# Mutations in a minibinder modelled against RsfS

The surface covered by this binder ran across a β-sheet of the target and onto the neighbouring loops and helices. It combined aliphatic and aromatic side chains with acidic groups and exposed backbone. The target was the ribosomal silencing factor RsfS from Alphaproteobacteria, and the binder was a 94-residue minibinder that met it mainly through β-strands and loops.

Target sequence: MVDLVETSLDDDKAEDITVIALAGKSSIAEYMVIASGRSSRQVGAMADHLAEKLKALGLGVTVEGKAAGDWVLLDAGDVVVHLFRPEVRAFYNLEKMWGVAPPARAMAPSAGSFAPTPA

Starting binder: SEELIGKIVMILFRRDADGKLTARKSIPSEKVAKIAKHAKKLAEKALEEKGKDDLSVVFLFQMYRDANGEPKANMYEPSKGKPSESFTLAELLQ

Computed backbone of the complex, before any changes:
Amino acid sequence: MVDLVETSLDDDKAEDITVIALAGKSSIAEYMVIASGRSSRQVGAMADHLAEKLKALGLGVTVEGKAAGDWVLLDAGDVVVHLFRPEVRAFYNLEKMWGVAPPARAMAPSAGSFAPTPA
Amino acid sequence: SEELIGKIVMILFRRDADGKLTARKSIPSEKVAKIAKHAKKLAEKALEEKGKDDLSVVFLFQMYRDANGEPKANMYEPSKGKPSESFTLAELLQ
């Protein structure tokens, strides 16, 4: 399920996809996925595509906040997905709830001397 | 309460196929369970206003002390750019 979520968001060009394993931290879900979209339209489209793919697997998924498109929640039970505009993501800082560092692009680019190469 | 100050609490409400509203909480504690009990009424109202196709609501509670040292909480929802409601922490823990 998480792999499908990550692939769907990556295909839609989501930015700063963060996956947080919640075992030992919270029973709200098995995983929380947080990602950014450049516009409310992209956030909405990412939510639609993801919900369609999850429903095709027979999962009961619910979607909240899609109309405004600045913070959209998808609840697929074992995986909860948050899609944000970047400024809204920074304000809520959900990563902090589990002690996870914010996305590296908000930090000094010392480690960004070369682009990481996917395998 | 003192242990919640500076923390963020997420409570996700979802209506199942039988129409039953259940809550999942980011912090498993008796105090958060009381907050969820209070917030259930707010979730029922919010879902009524959204219509039959909207089956979930998330509330994010940000716990803080105000300028007078009183423990407070701001409640946030998706689609809203500012707190939906503000409470004393005592109100939430009743």
């Amino acid at each position: 399920m998480v792999d499908l979520v990550e692939t769907s968001l990556d295909d839609d060009k989501a930015e700063d996809i963060t996956v947080i394993a919640l075992a030992g931290k919270s029973s709200i879900a098995e995983y929380m996925v947080i990602a950014s979209g450049r516009s409310s339209r992209q956030v909405g489209a990412m939510a639609d595509h993801l919900a369609e793919k999850l429903k095709a697997l027979g999962l009961g998924v619910t979607v909240e906040g899609k109309a405004a498109g600045d913070w959209v929640l998808l609840d697929a039970g074992d995986v909860v997905v948050h899609l944000f505009r970047p400024e809204v993501r920074a304000f809520y800082n959900l990563e902090k709830m589990w002690g996870v560092a914010p996305p590296a692009r908000a930090m000094a680019p010392s480690a960004g001397s070369f682009a990481p190469t996917p395998a | 309460s003192e242990e919640l100050i500076g923390k963020i609490v997420m409570i996700l409400f979802r209506r199942d196929a039988d129409g039953k509203l259940t809550a999942r909480k980011s912090i498993p504690s008796e105090k958060v369970a009381k907050i969820a009990k209070h917030a259930k009424k707010l979730a029922e109202k919010a879902l009524e206003e959204k219509g039959k196709d909207d089956l979930s609501v998330v509330f994010l509670f940000q716990m803080y002390r105000d300028a007078n040292g009183e423990p407070k909480a701001n409640m946030y929802e998706p689609s809203k750019g500012k707190p939906s409601e503000s409470f004393t922490l005592a109100e939430l823990l009743q």

However plausible they seem, the structures and binding effects described here were all predicted, and none was measured. Each candidate carried one binder mutation and was compared with the incumbent, the best design up to that point.

## Candidate 1: Y76A

Binder Tyr76, in the fourth strand, rested against the target's Phe91 and Tyr92. Cutting it back to alanine was predicted to destabilize the complex, and the starting design stayed the incumbent. The variant could not be placed reliably, so its contacts were unknown. Alanine probably offered too little surface to replace a ring packed among other rings.

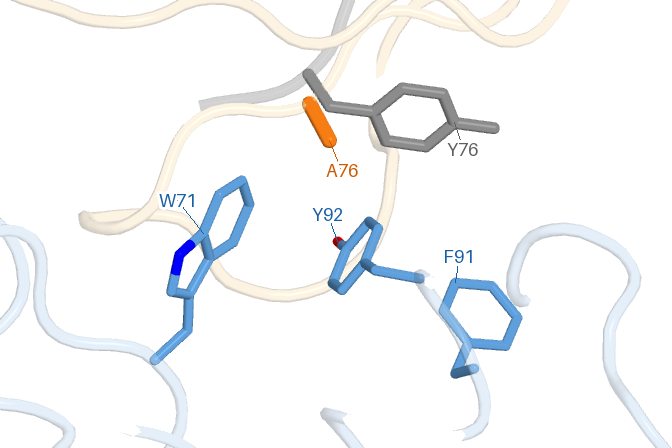
Y76A is shown with target Trp71, Phe91 and Tyr92, with the old side chain in gray, the new one in orange and target residues in blue. Dashes in these pictures mark polar contacts in a single prediction; a bond that most other predictions lack is treated as absent in the text.

## Candidate 2: S56M

Methionine replaced Ser56 in the binder's third strand, where serine had hydrogen-bonded to target Thr62. The mutation was expected to hurt and was dropped. No dependable model of the complex emerged, but a long, largely nonpolar chain seemed a poor substitute for a compact hydroxyl.

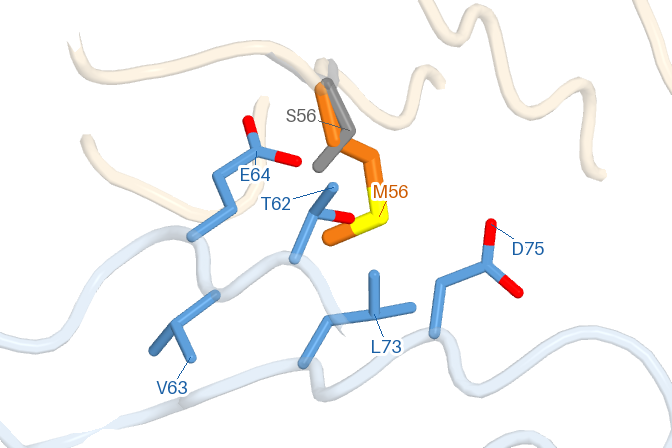
S56M is overlaid on the incumbent's pose beside target Thr62, Glu64 and Leu73.

## Candidate 3: P78R

Pro78, in a binder loop, lay against target Glu64 and Trp71 and was changed to arginine. The prediction was a less stable complex, so proline stayed. Arginine might in principle have paired with the glutamate, but the binding geometry was too uncertain to tell. Proline restricts the backbone, and removing it may have loosened the loop.

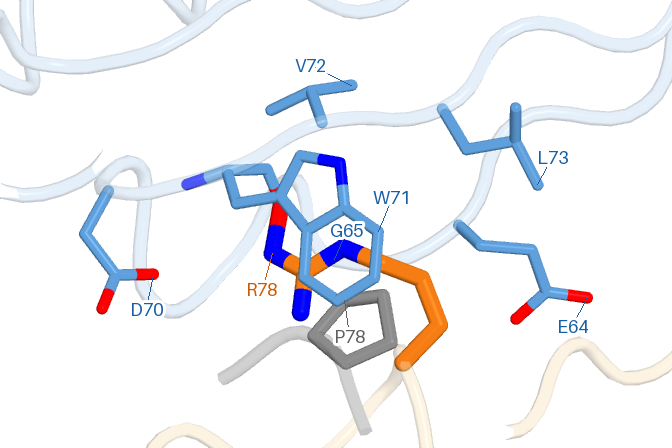
P78R appears with target Glu64, Asp70 and Trp71.

## Candidate 4: L12N

In the binder's first strand, Leu12 touched target Leu73, Asp75 and Val80. Asparagine in its place was expected to hurt, and the incumbent was unchanged. With no trustworthy pose, the explanation rested on chemistry: the two residues are similar in size, but an amide is costly to bury against hydrocarbon side chains.

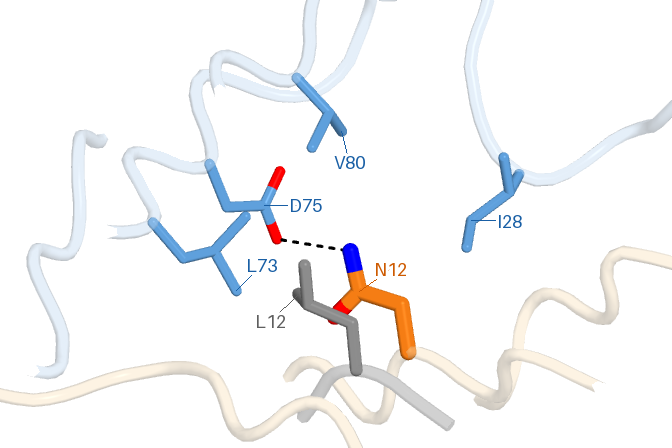
L12N is drawn among target Ile28, Leu73, Asp75 and Val80.

## Candidate 5: S26V

The binder's loop residue Ser26, which made a backbone hydrogen bond to the target's own Ser26, became valine. This was predicted to destabilize the complex and was not kept. The variant's placement was unresolved, and the old contact did not explain the result, since valine has the same backbone groups. Its branched side chain may have favored a different loop shape.

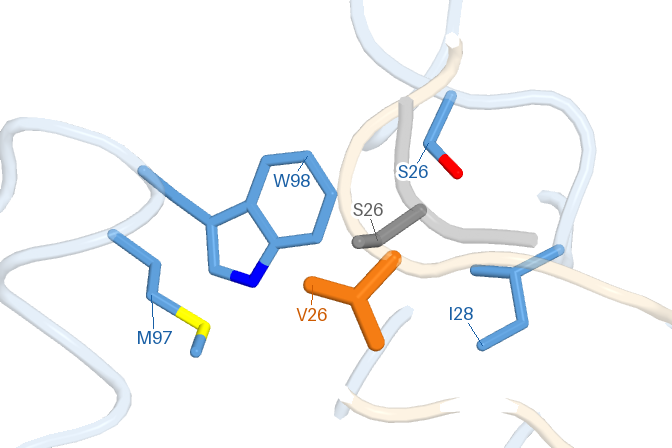
S26V is shown near target Ser26, Ile28, Met97 and Trp98.

## Candidate 6: P78M

Binder Pro78, the neighbour of target Glu64 and Trp71, was next exchanged for methionine. The exchange was expected to hurt, leaving the incumbent in place, and it gave no reliable contacts. That a nonpolar chain fared poorly, as a charged one had, suggested that proline's shape or stiffness mattered.

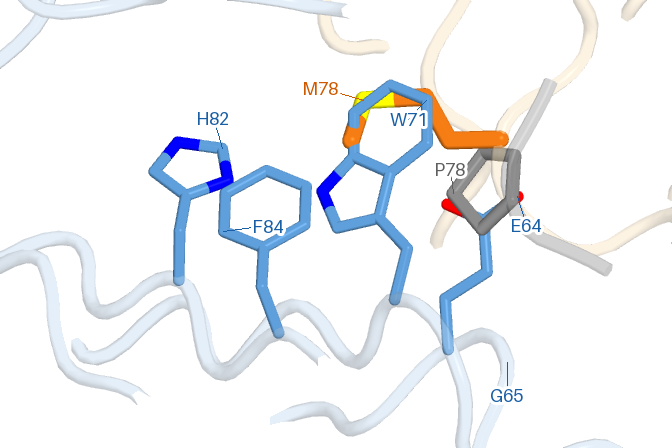
P78M is superimposed on the incumbent's pose with target Glu64, Trp71 and His82.

## Candidate 7: I8W

Tryptophan took the place of Ile8, which packed from the binder's first strand onto target Met97. A destabilized complex was predicted, and isoleucine was retained. The model settled on no convincing arrangement. Aromatic rings often pack well with methionine, but the indole was perhaps too bulky here.

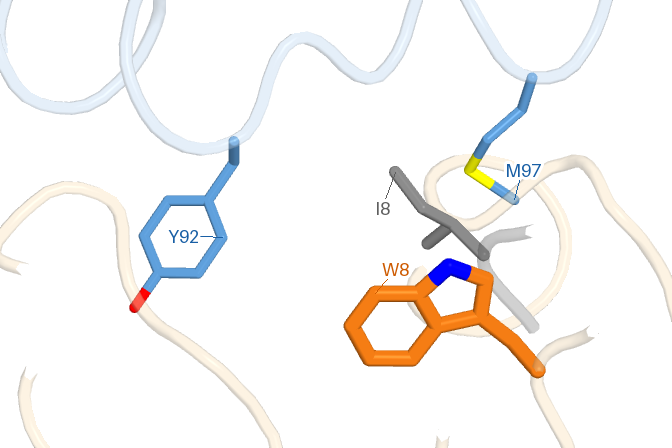
I8W is laid onto the incumbent's pose next to target Tyr92 and Met97.

## Candidate 8: R24Q

Arg24, in the binder's second strand, formed a salt bridge with target Asp75, hydrogen-bonded to the backbone of Ile28 and Gly77, and leaned on Ile28. Mutation to glutamine was predicted to stabilize the complex, and this candidate became the incumbent.

Gln24 hydrogen-bonded to target Ser27 and packed against Ser27 and Ile28. Meanwhile, binder Arg14 took over the bonds to the backbone of target Ile28 and Gly77, and binder Lys25 gained a backbone hydrogen bond to target Ser26. The benefit may have come from this rearrangement, in which another arginine filled the vacated site.

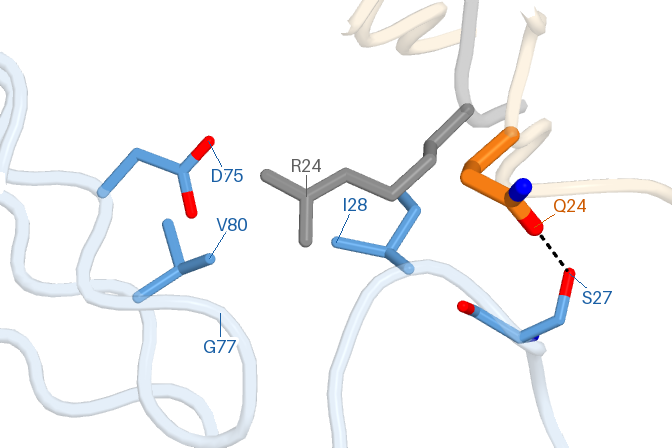
R24Q is shown with target Ser27, Ile28, Asp75 and Gly77.

## Candidate 9: R14K

Binder Arg14, in the first strand, now linked target Asp75 with the backbone of Ile28 and Gly77. Substituting lysine was expected to hurt badly, and the R24Q design remained the incumbent. No credible pose was obtained. Lysine preserved the charge, but probably could not reach several acceptors at once as arginine's broad guanidinium group had.

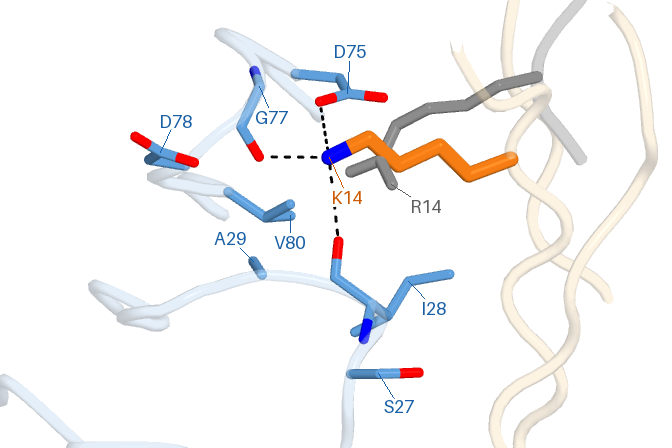
R14K appears beside target Ile28, Asp75 and Gly77.

## Candidate 10: P78K

Lysine was introduced at binder Pro78, which still sat against target Glu64 and Trp71. The mutation was predicted to destabilize the complex greatly and was discarded. Its contacts could not be assigned. Arginine, methionine and lysine are all long and flexible, and their shared outcome pointed to a need for the compact, rigid ring.

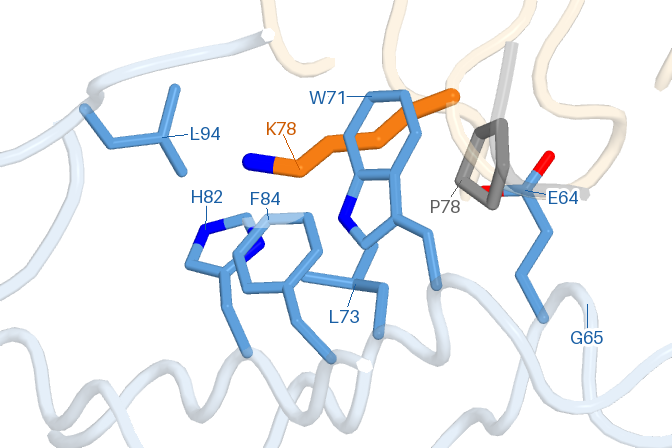
P78K is placed on the incumbent's pose near target Glu64, Trp71 and Leu73.

## Candidate 11: V58T

Val58, in the binder's third strand, made a backbone hydrogen bond to target Glu64 and touched Leu73. Threonine here was expected to help, and the incumbent became R24Q/V58T.

Thr58 kept both contacts and added a hydrogen bond to Glu64. Threonine has nearly the shape of valine, with a hydroxyl in place of one methyl, which likely suited a spot between an acid and a leucine. Elsewhere, binder Leu12 gained packing with target Asp75, and binder Pro78 with target Leu73. Target Glu64 lost its packing with binder Lys50 but was also no longer close to binder Glu77, possibly easing charge repulsion.

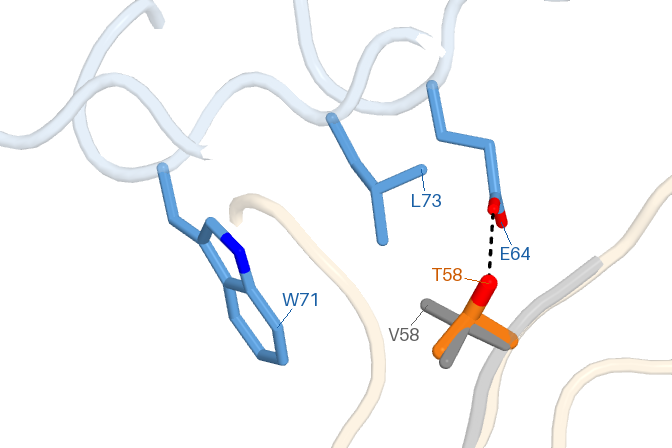
V58T is drawn with target Glu64, Trp71 and Leu73.

## Candidate 12: Q24R

Binder Gln24, hydrogen-bonded to target Ser27 and resting on Ser27 and Ile28, was returned to arginine. The reversal was predicted to stabilize the complex, giving a new incumbent that carried only V58T.

Arg24 regained its salt bridge with target Asp75 and its bonds to the backbone of Ile28 and Gly77. Binder Arg14 gave up those backbone bonds, and binder Lys25 lost its bond to target Ser26. Packing grew between binder Ile8 and target Lys96, and between binder Leu12 and target Ile28 and Val80. The opposite mutation had been favored when position 58 was valine, so the preference may have depended on that background, although the contacts did not establish why.

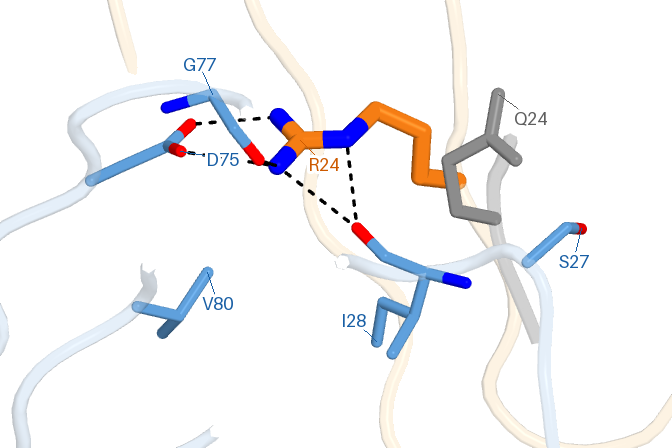
Q24R is shown among target Ser27, Ile28, Asp75 and Gly77.

## Candidate 13: E77D

Glu77, in a binder loop, only grazed target Trp71. Shortening it to aspartate was expected to hurt severely, and the V58T design stayed the incumbent. The variant had no well-defined pose, and so faint an original contact could not account for the effect. A change in loop conformation next to binder Pro78 was one possibility.

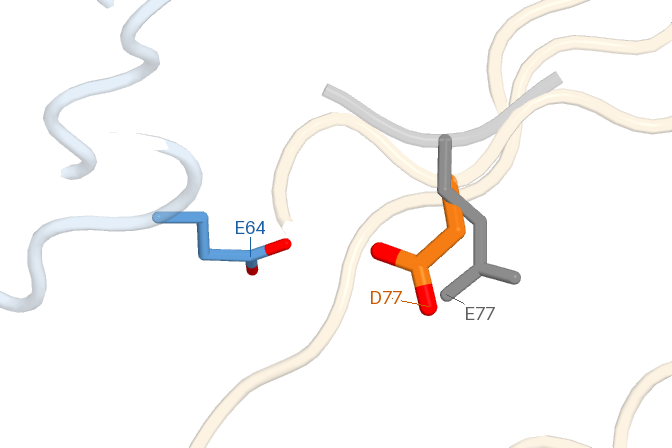
E77D is shown alongside target Glu64.

## Candidate 14: S79L

In the same binder loop, Ser79 hydrogen-bonded to the backbone of target Gly65, Asp70 and Trp71, nestled against Gly65, and paired its own backbone with that of Trp71. With leucine there, the predicted destabilization was large, and serine was kept.

Leu79 merely brushed target Glu64 and Gly65. Binder Gly6 and Ile8 lost their contacts with target Lys96, and binder Lys50 lost its salt bridge to target Glu64. Leucine has no hydroxyl to offer the backbone, and its bulk probably shifted the binder.

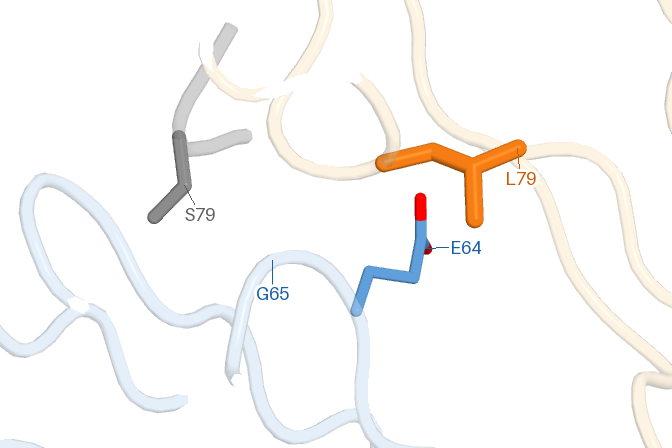
S79L is shown near target Glu64 and Gly65, with the old binder laid onto the new pose.

## Candidate 15: V57H

Histidine replaced Val57, a residue of the binder's third strand in marginal contact with target Glu64. Predicted stability was essentially unchanged, and the mutation was not adopted. His57 made equally little contact, suggesting that this side chain contributed little to the interface. Binder Gly6 and Ile8 let go of target Lys96, and binder Ser79 lost its bond to target Gly65, without evident cost.

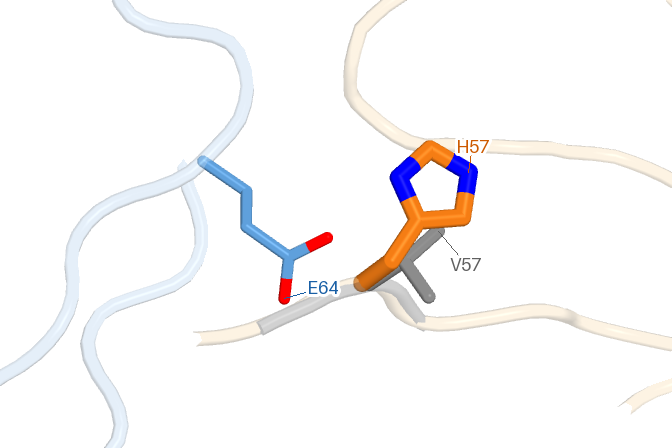
V57H appears next to target Glu64.

## Candidate 16: Y64S

Binder Tyr64, also in the third strand, lay against Pro116 near the target's C-terminus. Serine at this position was expected to hurt, so tyrosine remained.

Ser64 had no consistent contact with the target. Binder Ser56 also lost its hydrogen bond to target Glu64, and binder Ser79 lost its hold on target Gly65. Aromatic faces pack well against proline, and losing that pairing plausibly contributed.

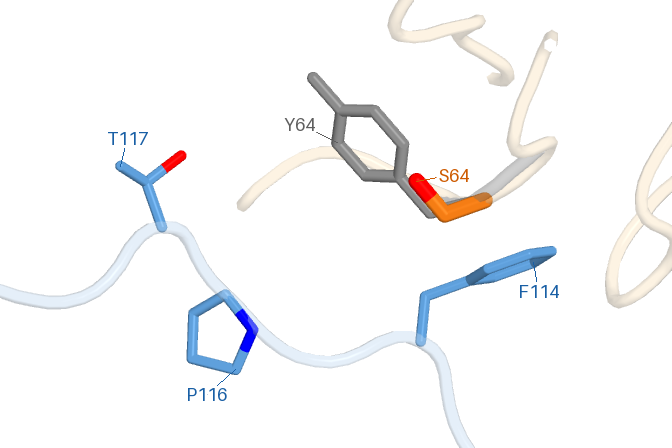
Y64S is drawn with target Phe114, Pro116 and Thr117.

## Candidate 17: G6D

Gly6, in the binder's first strand, made a backbone hydrogen bond to target Lys96 and was mutated to aspartate. This was expected neither to help nor to hurt appreciably, and the incumbent stood.

Asp6 scarcely reached Lys96 and formed no salt bridge with it. Binder Ser79 lost its hydrogen bonds to target Asp70 and Trp71. The contacts left unexplained why these losses made so little difference.

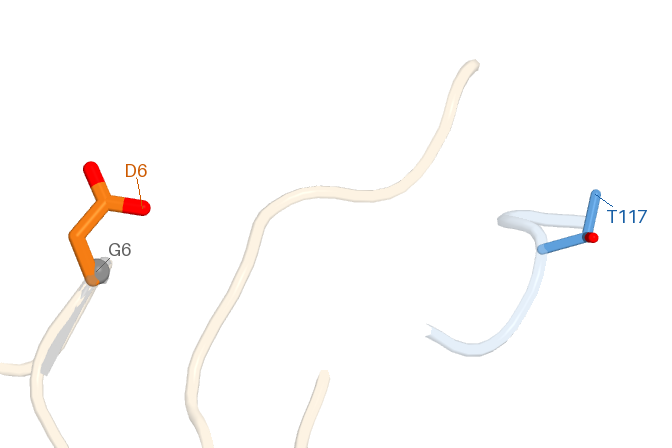
G6D is shown with target Thr117.

## Candidate 18: L60Y

Leu60, in the binder's third strand, sat among target Trp71, Tyr92 and Leu94. Enlarging it to tyrosine was predicted to destabilize the complex strongly, and the candidate was set aside.

Tyr60 kept Trp71 and Leu94, left Tyr92, and reached target Met97 and His82, hydrogen-bonding to the latter. Binder Met10 traded target His82 for Met32, while binder Gly6 and Ile8 lost target Lys96. Despite its new contacts, the longer side chain probably crowded a hydrophobic patch that leucine already fitted.

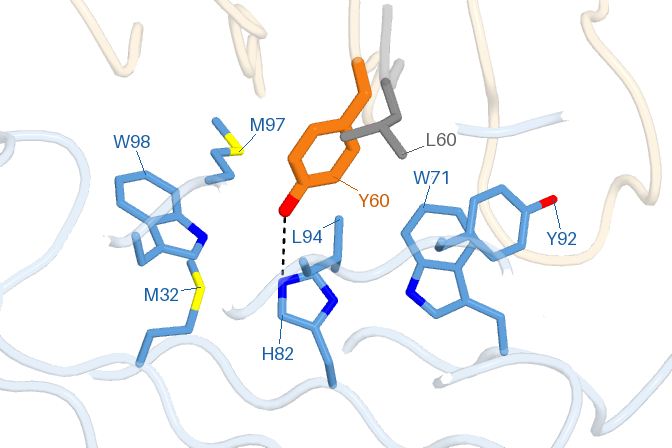
L60Y appears among target Trp71, His82, Tyr92, Leu94 and Met97.

## Candidate 19: S56N

Binder Ser56, which in the incumbent hydrogen-bonded to target Thr62 and Glu64 and touched Thr62, became asparagine. The mutation was expected to hurt and was not carried forward.

Asn56 kept both hydrogen-bond partners and added packing against Glu64, while binder Arg14 lost contact with target Thr62. These modest changes offered no clear explanation. Since methionine had also been disfavored, the position may have had room only for a small residue.

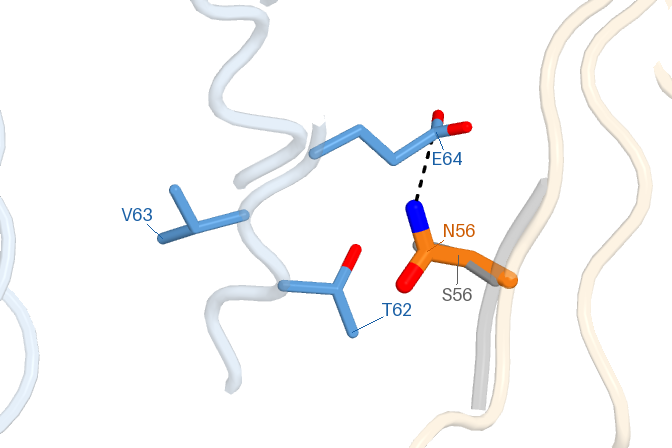
S56N is shown beside target Thr62, Val63 and Glu64.

## What the predictions favored on RsfS

The best design overall was candidate 12. It differed from the start only by V58T, yet was predicted to form a far more stable complex.

Final binder: SEELIGKIVMILFRRDADGKLTARKSIPSEKVAKIAKHAKKLAEKALEEKGKDDLSVTFLFQMYRDANGEPKANMYEPSKGKPSESFTLAELLQ

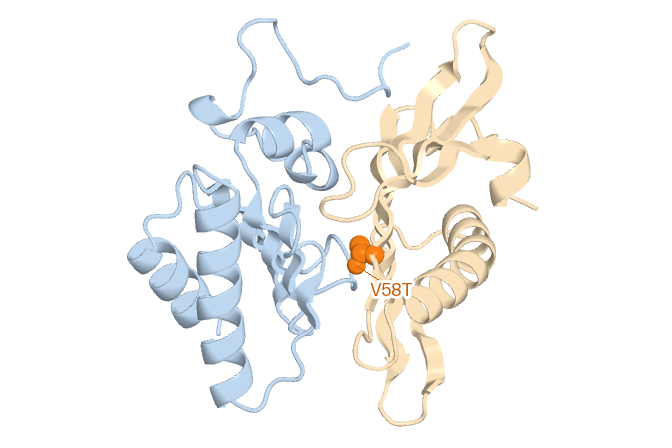
The whole final complex is shown with the target in pale blue, the binder in pale orange and the side chain changed by V58T as orange spheres.

The predictions favored medium-sized nonpolar side chains over the target's hydrophobic surface. Binder Ile8, Leu12, Leu60 and the untested Met10 together covered target Ile28, Trp71, Val80, Leu94 and Met97. Aromatic rings were preferred to small residues at binder position 76, against target Phe91 and Tyr92, and at position 64, against target Pro116.

The polar regions called for closely matched hydrogen bonding. Binder Arg14 and Arg24 engaged target Asp75 and nearby backbone, although glutamine had been preferred at position 24 alongside Val58. Small hydroxyl residues suited binder positions 56, 58 and 79, facing target Thr62, Glu64 and the backbone of Gly65, Asp70 and Trp71. The loop leading to binder Ser79 did best with Glu77 and Pro78 intact.

In the binder, the predictions argued against extra bulk at positions 8, 56, 60 and 79, an amide at 12, lysine at 14, valine at 26, aspartate at 77 and long flexible chains at 78. They favored keeping shapes that already fitted, and adding a hydroxyl where the target had an acceptor within reach.